Student: The target is the bacterial addiction module toxin RelE: MAYEVVLKPSAARELRKLAKPIQKRIGKKIDELADNPRPPDAKALAGGEGFLRVRAGDYRIVYKVKDQVLIVLVIRIGHRRDIYRGITSRTRKKG

The starting design is a 64-residue minibinder: ESEEEREEAYRRAREIFEELKKKYGKKYEKKIERMEREVLKKIEENIEDAFAGLYAFIDMLEDQ

Co-folded model of the target and the binder:
Amino acid sequence: MAYEVVLKPSAARELRKLAKPIQKRIGKKIDELADNPRPPDAKALAGGEGFLRVRAGDYRIVYKVKDQVLIVLVIRIGHRRDIYRGITSRTRKKG
Amino acid sequence: ESEEEREEAYRRAREIFEELKKKYGKKYEKKIERMEREVLKKIEENIEDAFAGLYAFIDMLEDQ
């Protein structure tokens, strides 16, 4: 049974900031997660919280699979170097 | 990964978890303590994946 993919509002904002070709590539990867939430390139992240990440080129999609309700919750989207930095608001400068 | 990078990662992770315990500790104490152990352990293997997981966890806590 296919999973419903839900993006957190913050992940949706991250996606919308990217160039359109990148948005399309990430969108295709996200749609594939609906049919196969644990593809071969998925890697478990720290914490036992069920966080996974997959790749779309140089970009990473961080998500969680909620099997009991058949939801793939997309948490973060970003370039590989940026995805683990998290909150940038305390170092925010116009830049 | 150098030992200096690993030591910096441990220090940064401990600072973040101290902040999380202050802000969310009453409601999420066990979850936060489990996440701390797993992040510190994961730093030995891959600092990037450790912090990616930590920041995803923080995002989930903030968007409760």

Where do they meet?

Tutor: Binder helix 2 lies across a hydrophobic patch formed by target L45, F51, L73 and I75, bordered by the target's basic K8, R53 and R76 and its loop around Y84. Binder helix 1 meets another target loop at A46 and G47. All structures and binding changes here come from a computational model, not from measurement.

Student: What does E38G do in binder helix 1?

Tutor: Predicted affinity increases, making this variant the incumbent, the design that further replacements build on. The glutamate rested against target G47, whereas glycine only grazes that loop. Binder R34 now reaches target G47 and binder M35 reaches target E49, so removing the side chain may let the helix settle closer.

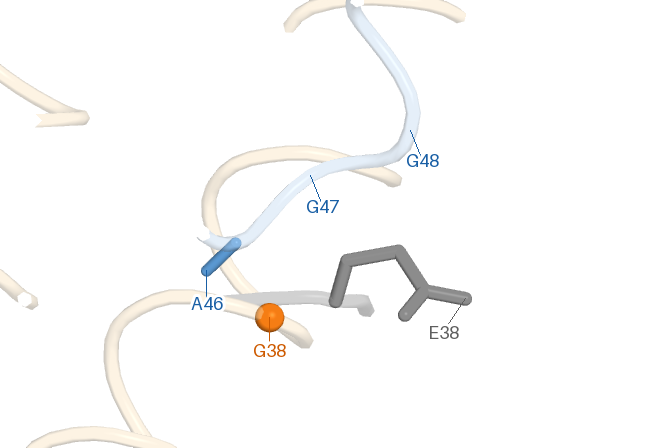
E38G near target A46, G47 and G48, with the old side chain gray, the new orange and target residues blue. Only one of the repeated predictions is pictured each time, with dashes for its possible hydrogen bonds; only those that persist from model to model count as bonds in the text.

Student: And E48V, in helix 2?

Tutor: It ranks better and is carried forward. The glutamate formed a salt bridge with target R60 and touched target R80 and Y84. Valine lies against target R60, R80 and I83, so nonpolar contact may make up for the lost charge pair in this setting.

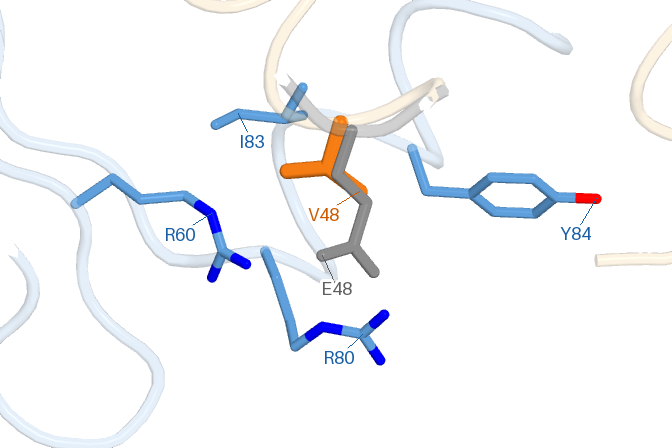
E48V among target R60, R80, I83 and Y84.

Student: How does R34A fare?

Tutor: Predicted affinity is far lower, so the arginine stays. From helix 1, it hydrogen-bonds to the backbone of target G47 and pairs with target E49. Alanine can do neither, which probably loosens the hold on this loop.

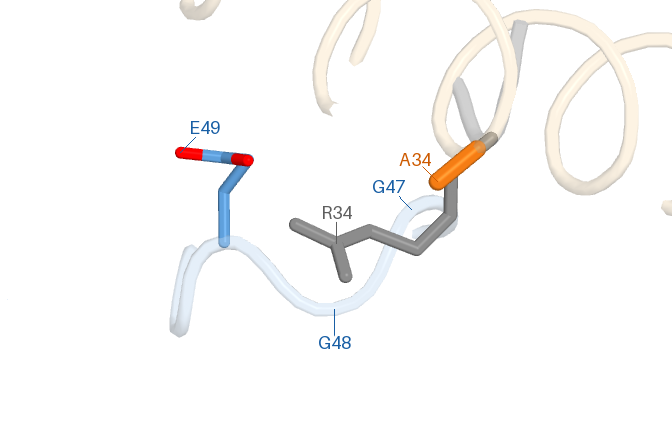
R34A beside target G47, G48 and E49.

Student: What about D49M in helix 2?

Tutor: This variant ranks far worse and is dropped. The aspartate touches target L45 and forms salt bridges with target R53 and R60. Methionine yields no reliable docked structure, suggesting that those arginines need an acidic partner.

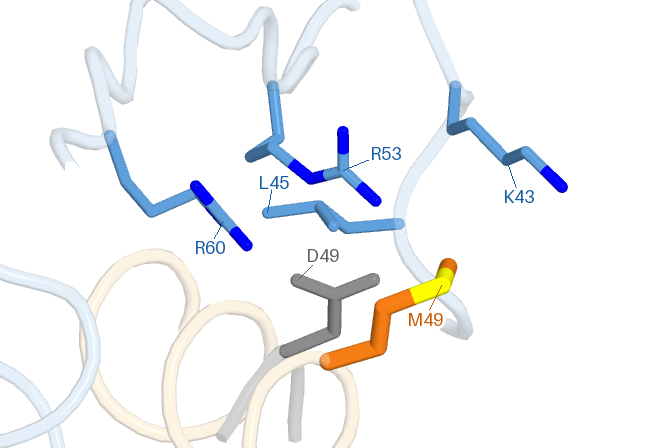
D49M with target K43, L45, R53 and R60.

Student: What happens with A56V?

Tutor: It is predicted to diminish binding sharply. The incumbent's alanine, on helix 2, sits against target F51. With valine the binder cannot be placed confidently, perhaps because a branched side chain overfills the space.

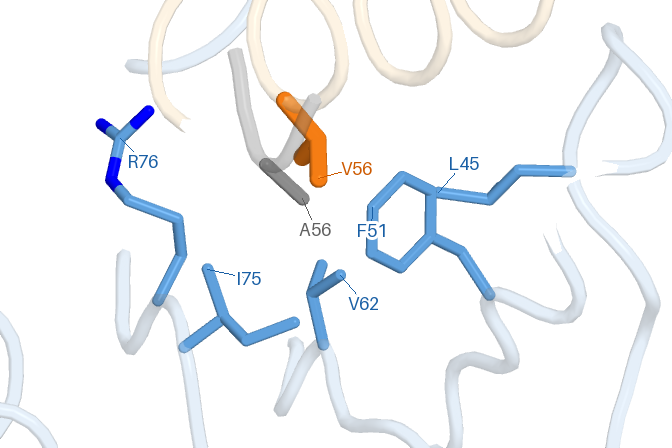
A56V facing target L45, F51, V62 and I75.

Student: And A52G, one turn away?

Tutor: Predicted affinity decreases greatly, so alanine remains. It only brushes target L45, V62 and I83, yet glycine leaves the complex uncertain. Such light contacts do not explain the loss, though glycine may destabilize the helix.

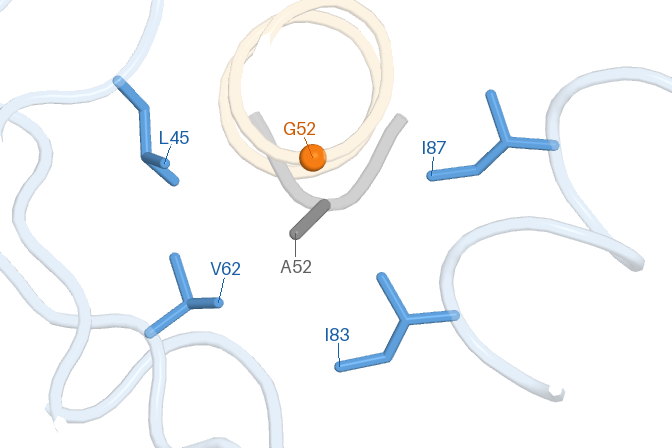
A52G near target L45, V62, I83 and I87.

Student: What does D63Q do near the binder's C terminus?

Tutor: The modelled interaction gets much weaker. The incumbent's aspartate forms a salt bridge with target K8, while the glutamine variant has no dependable pose. A neutral amide apparently cannot stand in for the charge.

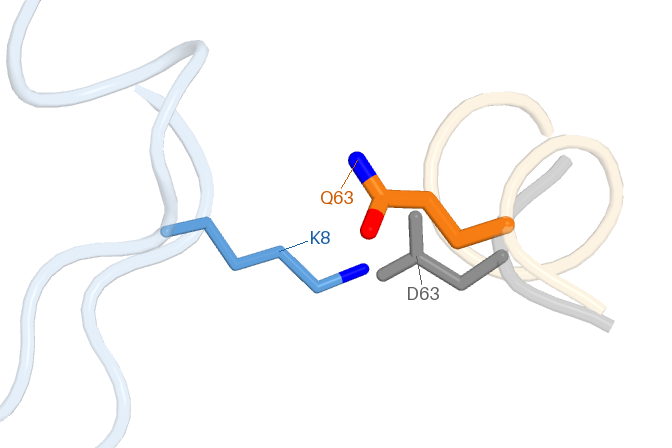
D63Q beside target K8.

Student: How about A9E in helix 1?

Tutor: It ranks worse and is set aside. Alanine scarcely reaches target I87, and glutamate adds a hydrogen bond to target Y84. However, binder V48 loses target R80 and I83, and binder Y55 loses target R76. The new bond may come at the expense of packing elsewhere.

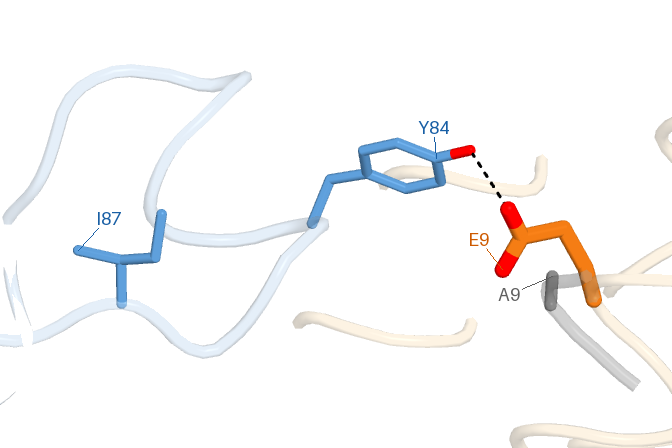
A9E with target Y84 and I87.

Student: And K31Q, on the same helix?

Tutor: Predicted affinity is lower, so the incumbent stands. Lysine makes a salt bridge with target E49, which glutamine hardly touches. That points to a preference for positive charge here.

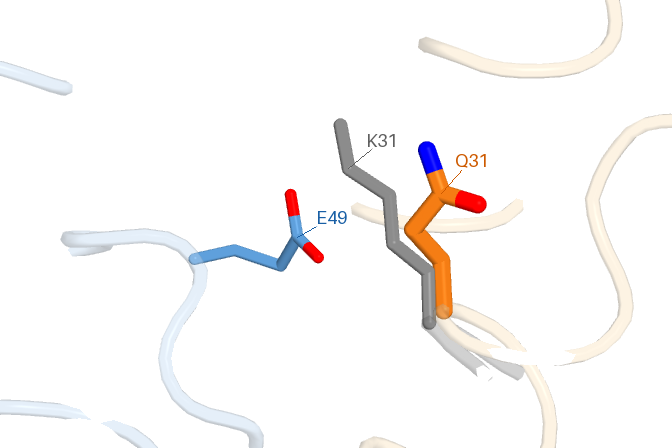
K31Q opposite target E49.

Student: What comes of K42E?

Tutor: This replacement is predicted to boost binding and joins the incumbent. The helix 1 lysine only skimmed target A44 and A46. Glutamate forms a salt bridge with target K43, so reversing the charge seems to turn a nearby basic residue into a partner.

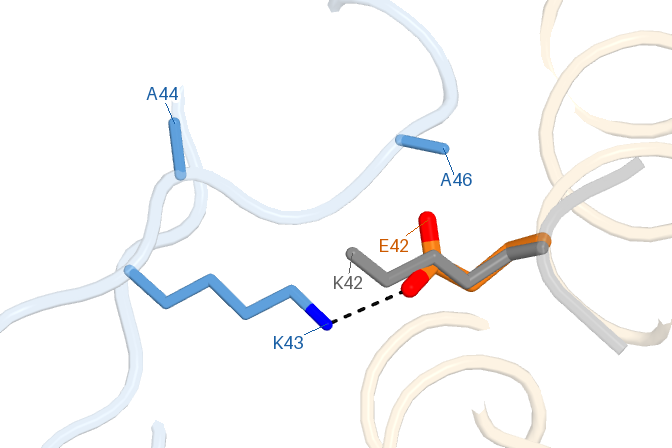
K42E near target K43, A44 and A46.

Student: What if K31R and V48E come together?

Tutor: Predicted affinity is higher, and both are kept. Arginine preserves the salt bridge to target E49. The restored glutamate gives up valine's contact with target I83 and pairs with target R80, where its earlier partner was target R60. Binder Y55 also gains a hydrogen bond to the backbone of target Y84. Neither replacement is tested alone here, so neither can take the credit.

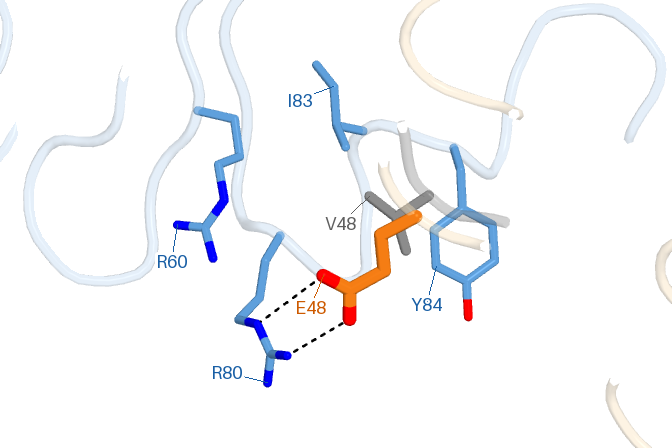
V48E among target R60, R80, I83 and Y84.

Student: What about D59E with M60E, in helix 2?

Tutor: The modelled interaction gets weaker, and the pair is dropped. Binder E59 retains target S10 and I75 but loses the aspartate's bonds to target K8. Binder E60 loses methionine's contacts with target K8, L73 and I75, and pairs with target K64 while approaching the like charge of target E49. This variant alone cannot separate the two effects.

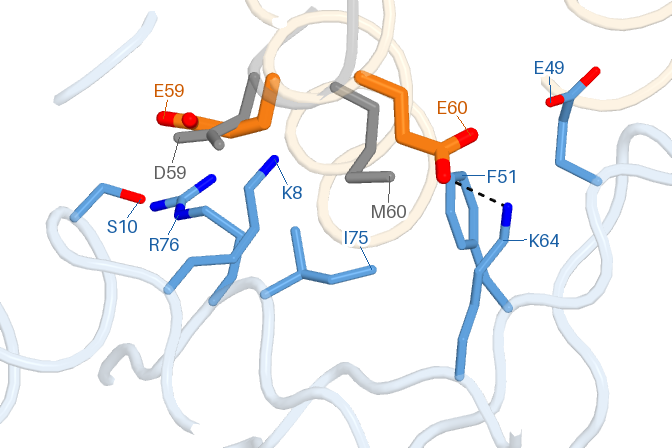
D59E and M60E with target K8, S10, E49, F51, K64 and I75.

Student: And M60E alone?

Tutor: Predicted affinity decreases, so methionine stays. Glutamate still touches target F51 but leaves target L73 and I75. Its salt bridge to target K64 seems too little to offset the lost hydrophobic contact and likely repulsion from target E49.

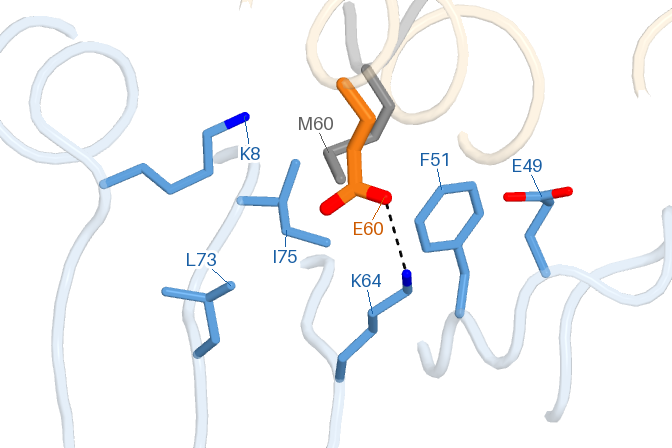
M60E near target E49, F51, K64, L73 and I75.

Student: How does A56D compare with the incumbent?

Tutor: It ranks far worse. Alanine nestles against target F51 and I75, and aspartate gives no trustworthy arrangement. Burying a charge there is probably costly, and together with the valine result this suggests a space suited to something small and nonpolar.

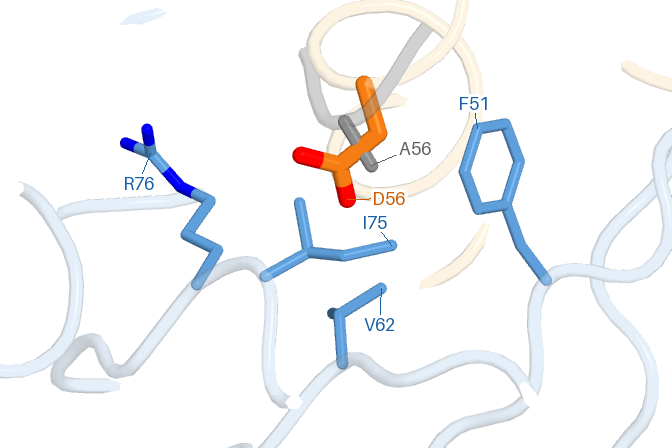
A56D facing target F51, V62, I75 and R76.

Student: What does D59E do by itself?

Tutor: Predicted affinity is essentially unchanged, and the incumbent keeps aspartate. Glutamate holds on to target S10 and I75 while losing target K8, apparently at little cost. That implicates M60E in the earlier pair.

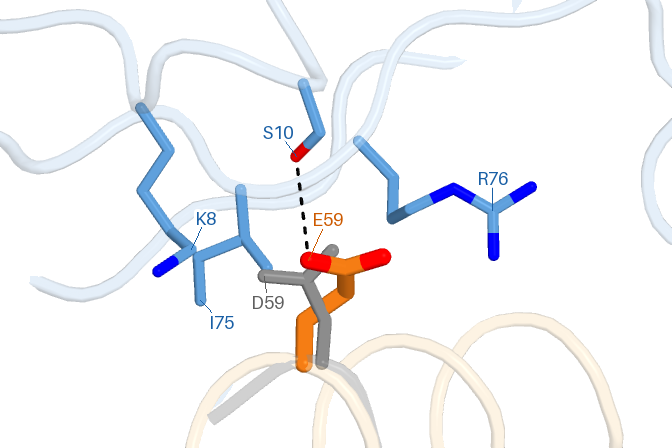
D59E with target K8, S10, I75 and R76.

Student: And D59Y?

Tutor: It is predicted to diminish binding and is not kept. Tyrosine lies against target S10, I75 and R76, without the bonds to target K8 or S10. Since glutamate also loses target K8, the missing hydrogen bond to S10, the missing charge or the added bulk is the likelier cause.

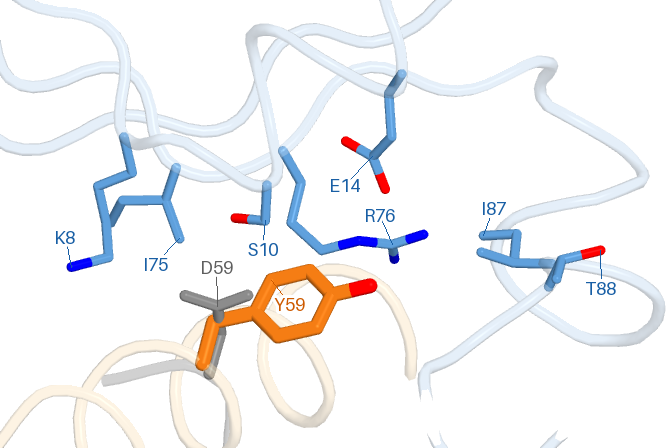
D59Y beside target K8, S10, I75 and R76.

Student: What happens when M60E is combined with E62K?

Tutor: Predicted affinity is lower, and neither is adopted. Binder E60 pairs with target K8 and K64 but again loses target L73 and I75. Nearby on helix 2, E62 only grazes target I87, and lysine finds no lasting partner. Binder D59 also loses its salt bridge to target K8 and hydrogen bond to target S10. The result resembles M60E alone, leaving lysine's share unclear.

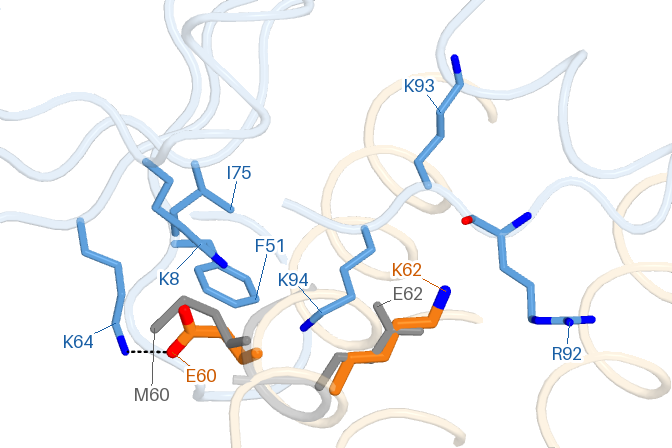
M60E and E62K with target K8, F51, K64 and I75.

Student: What about M35N in helix 1?

Tutor: The modelled interaction gets weaker, so methionine is retained. It spans target G47 and E49, whereas asparagine reaches only G47, and binder R34 loses its packing there. The shorter, polar side chain probably covers the loop less well.

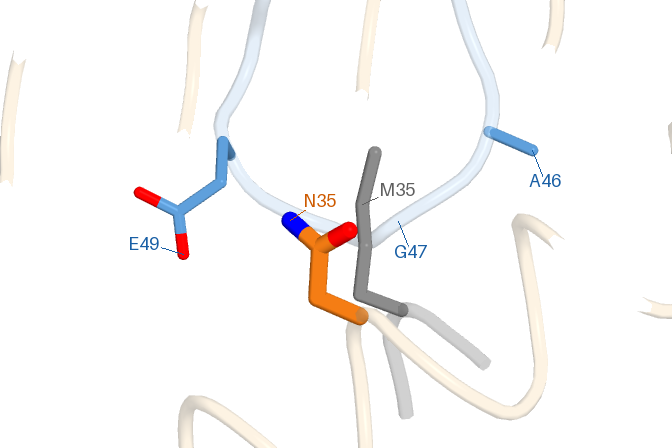
M35N near target A46, G47 and E49.

Student: Which design is best overall?

Tutor: The incumbent with K31R, E38G and K42E, its position 48 back at the original glutamate, ranks far better than the start and has a confidently predicted interface: ESEEEREEAYRRAREIFEELKKKYGKKYEKRIERMERGVLKEIEENIEDAFAGLYAFIDMLEDQ

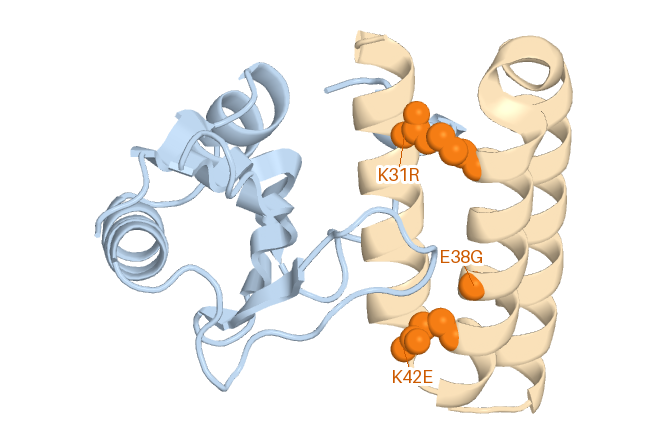
The final complex, with the target pale blue, the binder pale orange and side chains that differ from the start as orange spheres.

Student: So what does this target want from a binder?

Tutor: The predictions favor a nonpolar centre on binder helix 2, with alanines at 52 and 56 and methionine at 60 against target F51, L73 and I75. Binder Y55 and F57 also line the interface, though no variant tests them.

Around that centre, they favor acidic binder residues: 42 facing target K43, 49 facing target R53, 63 facing target K8, and either aspartate or glutamate at 59 beside target S10. Binder position 48 accepts valine or glutamate, depending on context. Along the target's G47 and E49 loop, they favor basic binder residues at 31 and 34, methionine at 35 and glycine at 38.

In the binder, the predictions argue against neutralizing 31, 34, 49 or 63, putting an acid at 9, 56 or 60, enlarging 56, or using asparagine at 35, glycine at 52 or tyrosine at 59.